# Shaping an antibody against a DUF4242 domain

In a loop of the target, a DUF4242 domain-containing protein from Desulfobulbaceae, sat an aspartate with antibody side chains gathered all around it. Beside it ran a short strand, and beyond that a helix. Our binder was an antibody Fv, with a heavy chain (HC) and a light chain (LC), each numbered sequentially rather than by an antibody convention.

Target sequence: MAEEKIRFLPYEQAAELVAAIQEEEDIDNPDRHILTVYNHEDRAICWFDFDEVMHDAGITGMSEASRQTVTDYVLHRIPDWVQGK

Starting design: VH: DVQLQESGPSLVKPSQTLSLTCSVTGDSITNRIWSWIRKFPGNRLEYMGYVHYSGRAYYNPSLKSRISITRDTSKNQYYLDLNSVTTEDTATYYCANQMGSYWGQGTLVTVSA VL: DIVLTQSPATLSVTPGNSVSLSCRASQSIYLFLHWYQQKSHESPRLLIKAASTLVSGIPSRFSGSGSGTDFTLSINSVETEDFGMYFCQQTFNLPFTFGGGTKLEIK

The two are predicted to dock like this:
């Protein structure tokens, strides 16, 4: 089995590409929250499971400080395949 | 070329509902997130809210119970309704996409008795 | 809400000289800071996105710098068509907010 590993954009490229990160309800599953990443053309380019991000970052609720942690988490994990679309 | 055009009344009486239409050409409104922004006398800009391409809306908490942003995909239009206006709602109202690459020309709405 | 403080409120300049406009955020907003120009009787026009990325079609005399809380818009060799209002906007957290603006006027 060929296993492809996800490669992430360098931080500087991700920071230029990303215009906003927004907590949203998943359209297909309203009980699930996601963090949707938007580019400068208002297009969603990827998303993260909200609860997984909070768990991985050790955060129990959104605050100013946890928003910073979430932003750092997301900007370091933008898949490089978003540019090939 | 994406173009936006606001339309609606220029004068609204206090306690009435301000209703504006943004007509979009050159792109489907299902492809972007569409916003309303207003500019008060004195050059203060306020982000009022948006309608998402899924149809979901966001409203600035400062306007929470008074604002509604909706859309009609068959007409390629989205709308602002602002209830119970006062003279403090006098402003130039703009439609724009969320990230601000396209703006309408703006429409001045005066709230006066 | 995230407050953006622009300074100076008014900047008088002789055409041909260079200027810098300041925008400061009340908390870190990373690179989620954008610059707009608005001339009299016109809509805002996006100049710079993500703090430093020049929008296609904007003259190269405009540039942006900064990250976190302190951001600068620079105009090298101001031209007469550059006079007007300049606003910064953040997209780090909802509601998105704008700075109070800097008026660029002829000296």
């Amino acid at each position: 089995m060929a296993e492809e590993k996800i490669r992430f954009l360098p931080y500087e490229q991700a920071a230029e590409l990303v215009a906003a990160i927004q907590e949203e309800e998943d359209i297909d599953n309203p009980d699930r929250h996601i963090l949707t990443v938007y580019n400068h053309e208002d297009r969603a380019i990827c998303w993260f499971d909200f609860d997984e991000v909070m768990h991985d970052a050790g955060i129990t609720g959104m605050s100013e400080a946890s928003r910073q942690t979430v932003t750092d988490y997301v900007l370091h994990r933008i898949p490089d395949w978003v540019q090939g679309k | 070329d994406v173009q936006l055009q606001e339309s609606g009344p220029s004068l609204v009486k206090p306690s009435q509902t301000l209703s504006l239409t943004c007509s979009v050409t050159g792109d489907s409104i299902t492809n972007r997130i569409w916003s309303w922004i207003r500019k008060f006398p004195g050059n203060r800009l306020e982000y009022m809210g948006y309608v998402h391409y899924s149809g979901r809306a966001y409203y600035n908490p400062s306007l929470k119970s008074r604002i509604s942003i909706t859309r009609d995909t068959s007409k390629n239009q989205y709308y602002l309704d602002l209830n119970s206006v006062t003279t403090e709602d006098t402003a130039t109202y703009y439609c724009a996409n969320q990230m601000g690459s396209y703006w309408g020309q703006g429409t001045l709405v005066t709230v006066s008795a | 809400d995230i407050v953006l403080t622009q300074s100076p409120a008014t900047l008088s300049v002789t055409p041909g000289n260079s200027v810098s406009l300041s925008c400061r955020a009340s908390q870190s907003i990373y690179l989620f800071l954008h610059w707009y120009q608005q001339k009299s009787h016109e809509s805002p026009r996006l100049l710079i996105k993500a703090a430093s990325t020049l929008v296609s079609g904007i003259p190269s005399r405009f540039s942006g710098s900064g990250s976190g809380t302190d951001f600068t818009l620079s105009i090298n060799s101001v031209e007469t068509e550059d006079f007007g209002m300049y606003f910064c906007q953040q997209t780090f957290n909802l509601p998105f907010t704008f700075g109070g603006g800097t008026k660029l006027e002829i000296k």

That aspartate was Asp42. Every structure and binding outcome here came from a prediction model, and none was measured. Each step made one substitution in the best design so far and was compared with it.

## The Asp42 loop

We began with leucine in place of HC Met99, which lay against target Ala19, His40 and Asp42. The variant scored far below the starting design. Leucine kept those contacts and the backbone hydrogen bond to Asp42, although distant LC bonds to target Gln68 disappeared. Perhaps its branched shape fitted less well than flexible methionine.

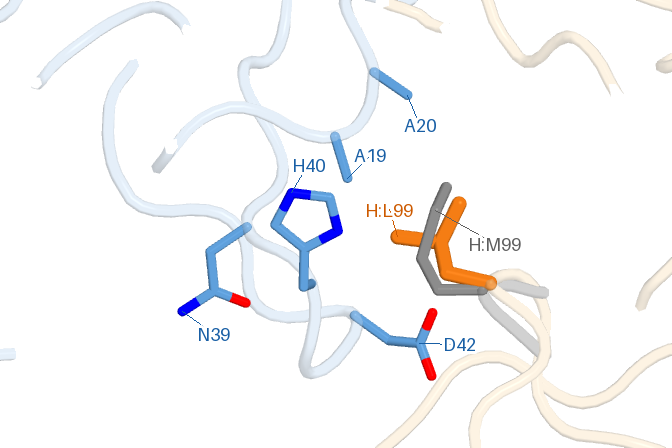
Leucine in place of HC Met99 near target Ala19, His40 and Asp42, with the old side chain gray, the new one orange and the target blue. In every panel, a dashed line is a polar contact in that particular model; some don't hold up in repeat predictions, and the text doesn't count them.

Next came glutamine in place of HC Arg32, which formed salt bridges with target Glu41 and Asp42. The predicted effect was strongly negative. The model could not place this binder reliably, plausibly because a shorter, neutral side chain no longer complemented the acidic loop.

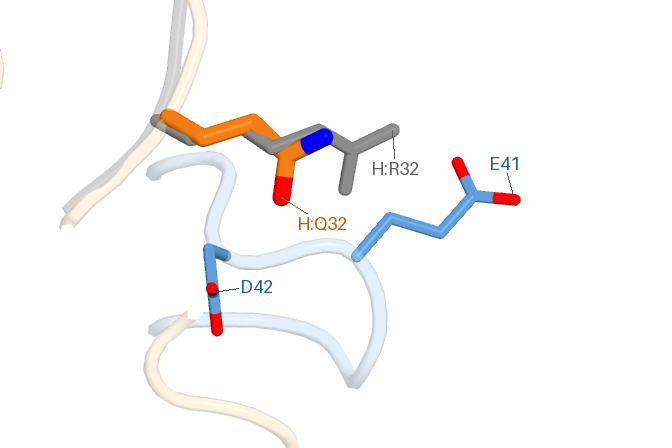
Glutamine in place of HC Arg32, with target Glu41 and Asp42.

## The helices and the Ala19 strand

On the other chain, we tried asparagine in place of LC Gln27, a neighbor of target Glu64. The prediction hardly moved, and glutamine stayed. Asparagine hydrogen-bonded to Glu64 while LC Tyr30 lost a bond to Gln68, so gains and losses may have cancelled.

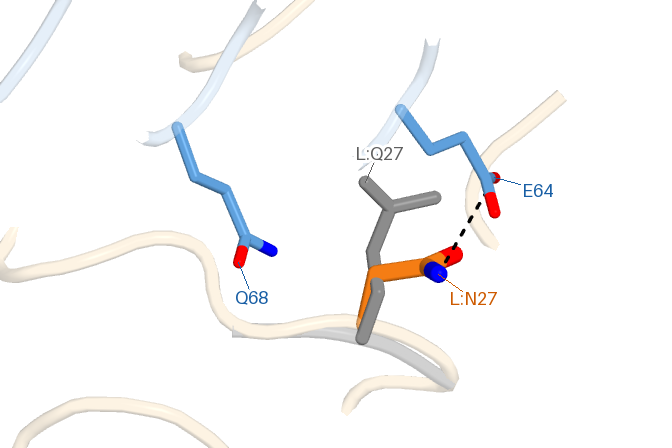
Asparagine in place of LC Gln27, with target Glu64 and Gln68.

LC Phe32 stretched across target Val18, Ala19, Ala20 and Ile21, and the next step put asparagine in its place. By the model, this variant was much less likely to bind. No dependable pose emerged, suggesting that this nonpolar patch relied on the broad ring covering it.

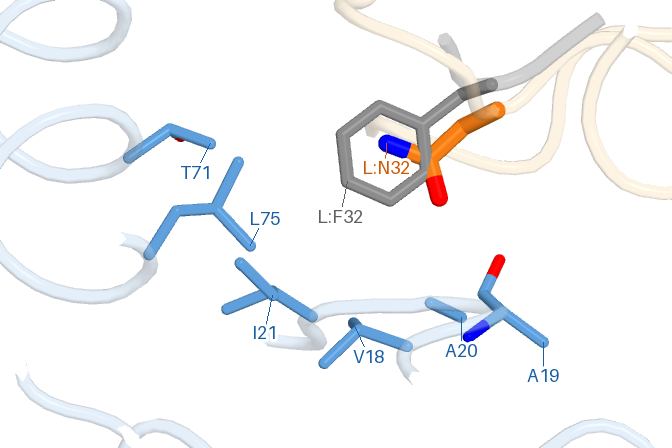
Asparagine in place of LC Phe32, with target Val18 through Ile21.

Then we tried threonine in place of LC Ala50, which rested against target Glu16. It scored well below the starting design. The binder's position became uncertain; there may have been little room for more than a methyl group.

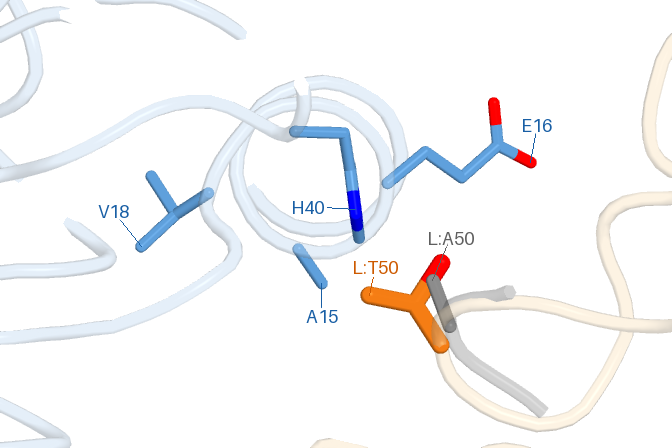
Threonine in place of LC Ala50, with target Ala15 and Glu16.

LC Phe92 leaned on target Arg67 and Thr71, and its backbone hydrogen-bonded to Arg67. With tyrosine in its place, the predicted effect was positive, and this became the best design so far. The ring kept its contacts and LC Asn93 now met Arg67, though LC Ser28 and Tyr30 lost bonds to Gln68. A hydroxyl may have suited these polar surroundings, but the contacts did not settle the reason.

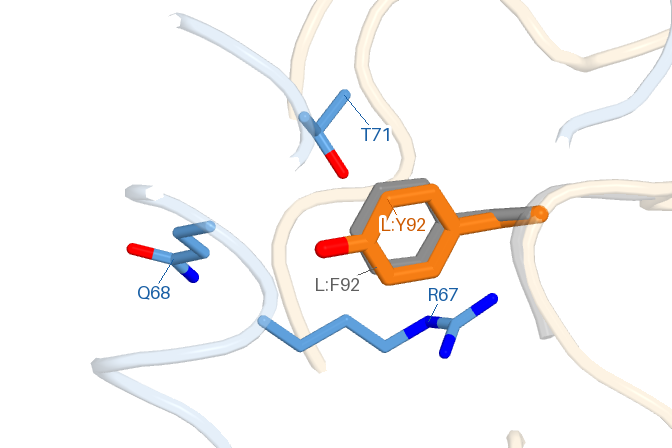
Tyrosine in place of LC Phe92, with target Arg67, Gln68 and Thr71.

Carrying Tyr92 forward, we put lysine in place of LC Thr53, which only grazed target Glu16. The variant scored level with its parent and was not kept. Lysine reached Glu16 without forming a salt bridge, which may be why the opposite charges brought no benefit.

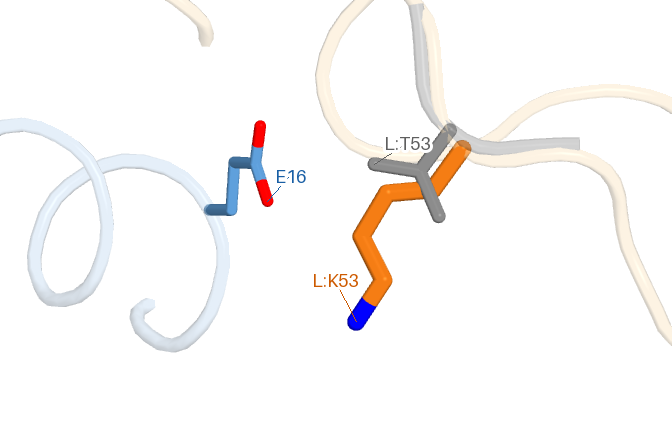
Lysine in place of LC Thr53, with target Glu16.

## From Asp42 along the strand

HC Asn97 sat against target Asp42 and hydrogen-bonded to it. With arginine in its place, the design was far less likely to bind, by the model. A salt bridge to Asp42 did form, but the close packing of both position 97 and HC Ile33 on that residue was lost. The long side chain probably disturbed a snug fit.

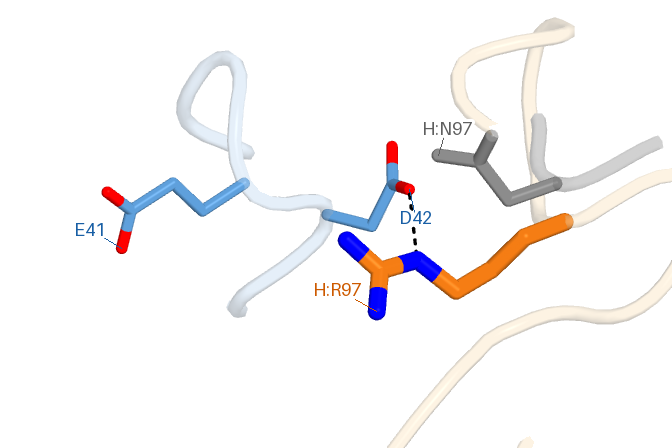
Arginine in place of HC Asn97, with target Glu41 and Asp42.

The following step put isoleucine in place of LC Thr91, which hydrogen-bonded to the backbone of target Ala19. It scored far below the best design so far. The model found no convincing arrangement, likely because a larger side chain without a hydroxyl left that backbone group unpartnered.

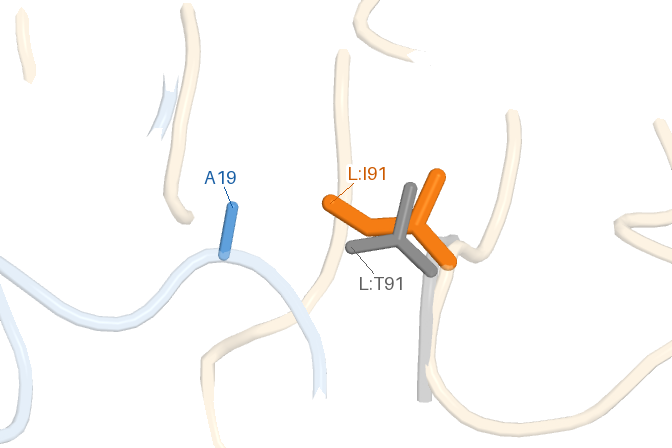
Isoleucine in place of LC Thr91, with target Ala19.

What about leucine in place of HC Tyr50, a hydrogen-bond partner of target Gln22 in the starting complex? The predicted effect was negative. Leucine made no lasting contact with the target, presumably lacking the reach and the hydroxyl. New bonds from HC His52 to Glu24 and HC Gln98 to Gln22 did not compensate.

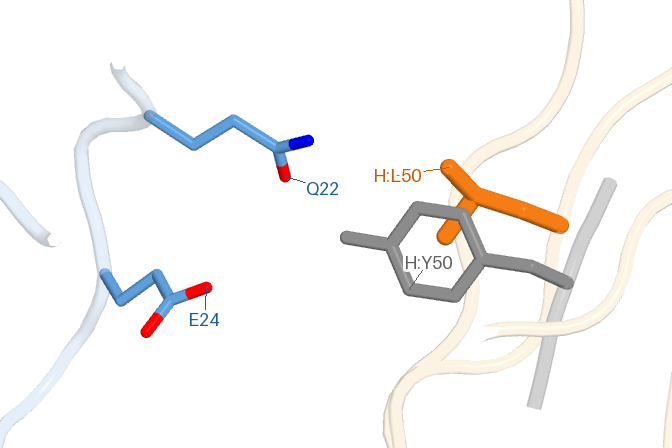
Leucine in place of HC Tyr50, with target Gln22 and Glu24.

We returned to the ring over target Val18 to Ile21, with glutamine in place of LC Phe32. This variant scored far below its parent. As with asparagine, its placement was unreliable, so a longer amide apparently could not stand in for the aromatic face.

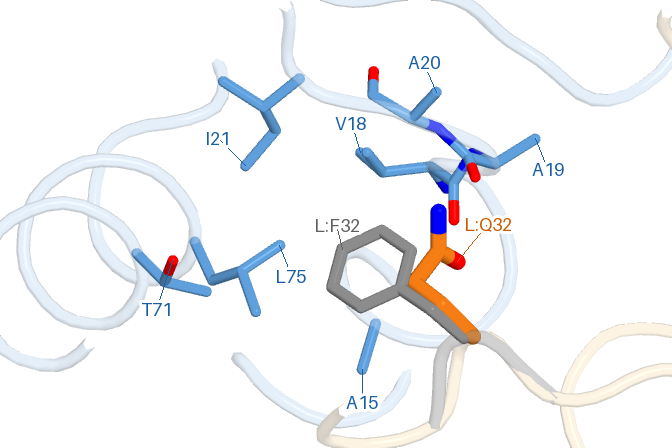
Glutamine in place of LC Phe32, laid onto the earlier design's pose, with target Val18 through Ile21.

LC Leu94 just brushed target Gln22. Proline in its place made binding much less likely, by the model. Proline made only glancing contact with Arg67, and LC Phe32 lost its packing on Ile21. Its constrained backbone may have reshaped the loop that also carried Thr91 and Tyr92.

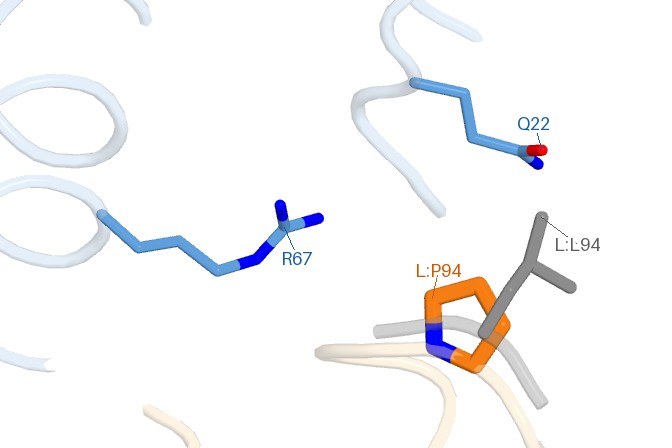
Proline in place of LC Leu94, with target Gln22 and Arg67.

Next was isoleucine in place of LC Phe32, again facing target Val18 to Ile21. The predicted effect was large and negative. The model had no trustworthy pose, suggesting that being nonpolar was insufficient without the ring's size and flat shape.

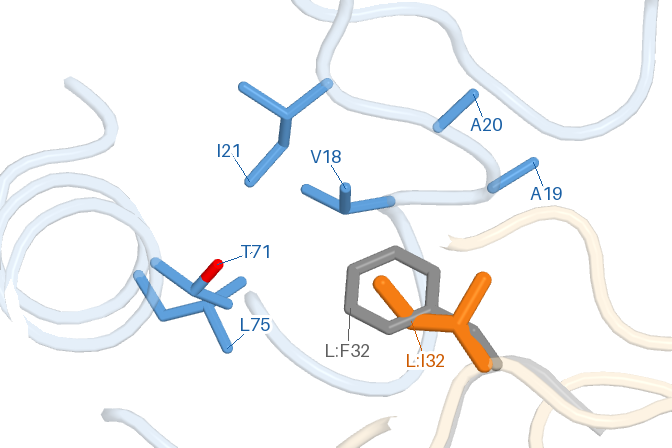
Isoleucine in place of LC Phe32, with target Val18 through Ile21.

We then put methionine in place of LC Thr91, the partner of the target's Ala19 backbone. It scored a long way below the best design so far. The complex was again uncertain. Flexible methionine and branched isoleucine both added bulk and removed the hydroxyl, and either change could have been responsible.

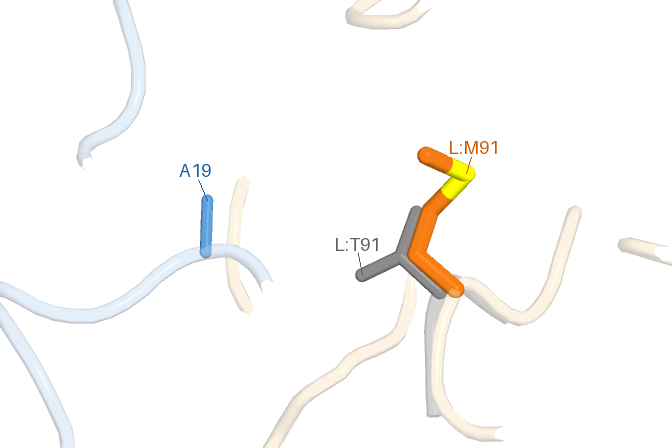
Methionine in place of LC Thr91, with target Ala19.

LC Lys49, a framework residue, lay against target His40. With tyrosine in its place, the design was less likely to bind, by the model. Tyrosine still touched His40, while HC Ile33 lost contact with Asp42 and HC Asn31 gained a backbone bond to Arg43. Losing a positive charge near an acidic surface may have mattered, though the contacts left this open.

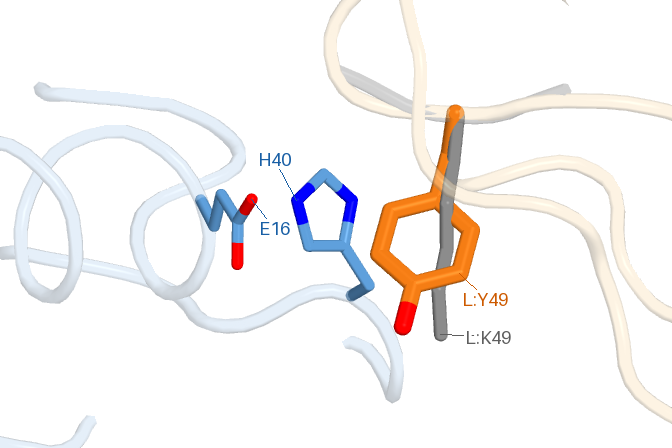
Tyrosine in place of LC Lys49, with target Glu16 and His40.

Another step put leucine in place of LC Phe32, over the same Val18 to Ile21 stretch of the target. It scored far below its parent. Leucine touched only Ala19, supporting the inference that the ring's broad coverage was what counted.

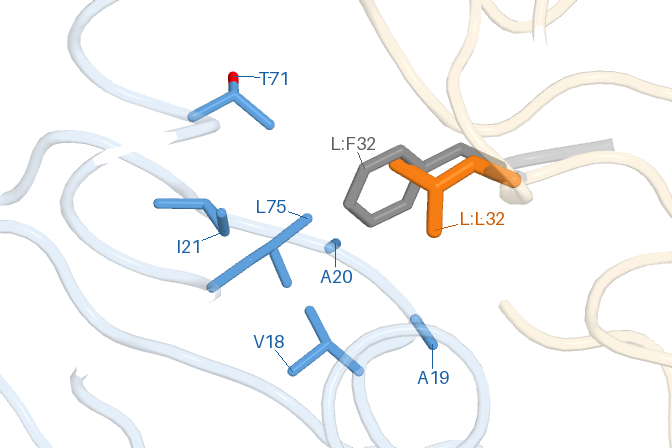
Leucine in place of LC Phe32, with target Val18 through Ile21.

## The Gln68 helix

LC Tyr30 lay along target Gln68, Thr71 and Asp72, hydrogen-bonding to Asp72 and the Gln68 backbone. We tried phenylalanine in its place. This scored above the best design so far and was carried forward. The ring gave up those bonds but extended its packing to Leu75. Nearby, LC Gln27 bonded to Glu64, the LC Ser28 backbone bonded to Gln68, and LC Phe32 reached Thr71. Without the hydroxyl, the ring may have settled more closely against the helix.

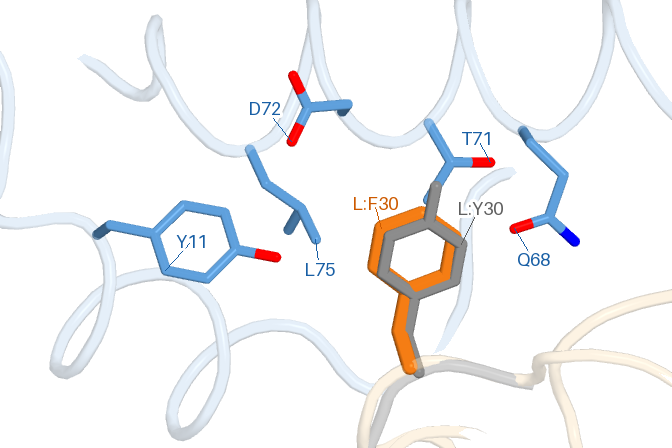
Phenylalanine in place of LC Tyr30, with target Gln68, Thr71, Asp72 and Leu75.

## Between Gln22 and Asp42

HC Gln98 made only faint contact with target Gln22 and Asp42. With tryptophan in its place, the predicted effect was positive, and the substitution was kept. The indole spread across Ala20, Gln22, Tyr38 and Asp42, and the backbones of HC Trp98 and Ile33 hydrogen-bonded to Asp42, although HC Tyr53 lost its packing on Tyr38. The large ring probably filled space that glutamine had left open.

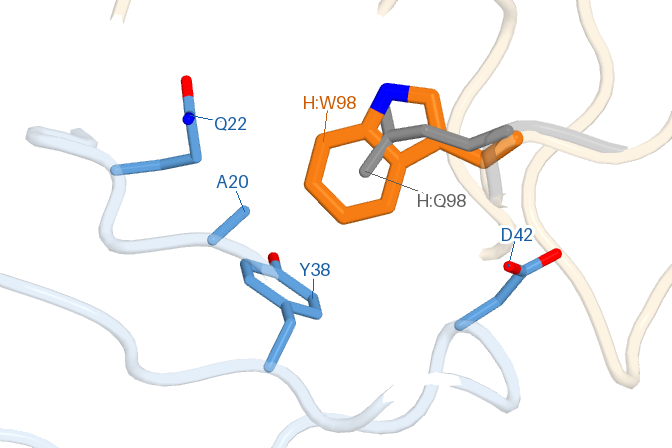
Tryptophan in place of HC Gln98, with target Ala20, Gln22, Tyr38 and Asp42.

## The whole interface

The best design overall combined LC Tyr92, LC Phe30 and HC Trp98. It scored far above the start, with a confidently predicted interface.

Final design: VH: DVQLQESGPSLVKPSQTLSLTCSVTGDSITNRIWSWIRKFPGNRLEYMGYVHYSGRAYYNPSLKSRISITRDTSKNQYYLDLNSVTTEDTATYYCANWMGSYWGQGTLVTVSA VL: DIVLTQSPATLSVTPGNSVSLSCRASQSIFLFLHWYQQKSHESPRLLIKAASTLVSGIPSRFSGSGSGTDFTLSINSVETEDFGMYFCQQTYNLPFTFGGGTKLEIK

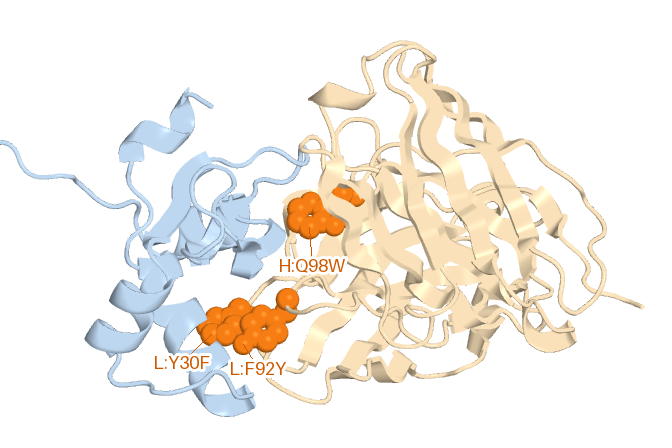
The final complex, with the target pale blue, the binder pale orange and the substituted side chains as orange spheres.

So what did this target want? Around Asp42, the predictions favored a close fit from HC Asn97, Met99 and the large ring of Trp98, supported by backbone hydrogen bonds. They also preferred arginine at HC 32, although its salt bridges were absent from the final model.

Along the strand, they favored phenylalanine at LC 32 and the small hydroxyl-bearing threonine at LC 91. On the helix, they favored aromatic rings: phenylalanine at LC 30, reaching Leu75, and tyrosine at LC 92, which in the final model bonded to Gln68. HC Tyr50 and LC Lys49 were better left alone, while LC 27 and 53 tolerated the substitutions tried.

The predictions argued against losing the ring at LC 32, enlarging LC 50 or 91, putting proline at LC 94, or trading the fit at HC 97 for a salt bridge.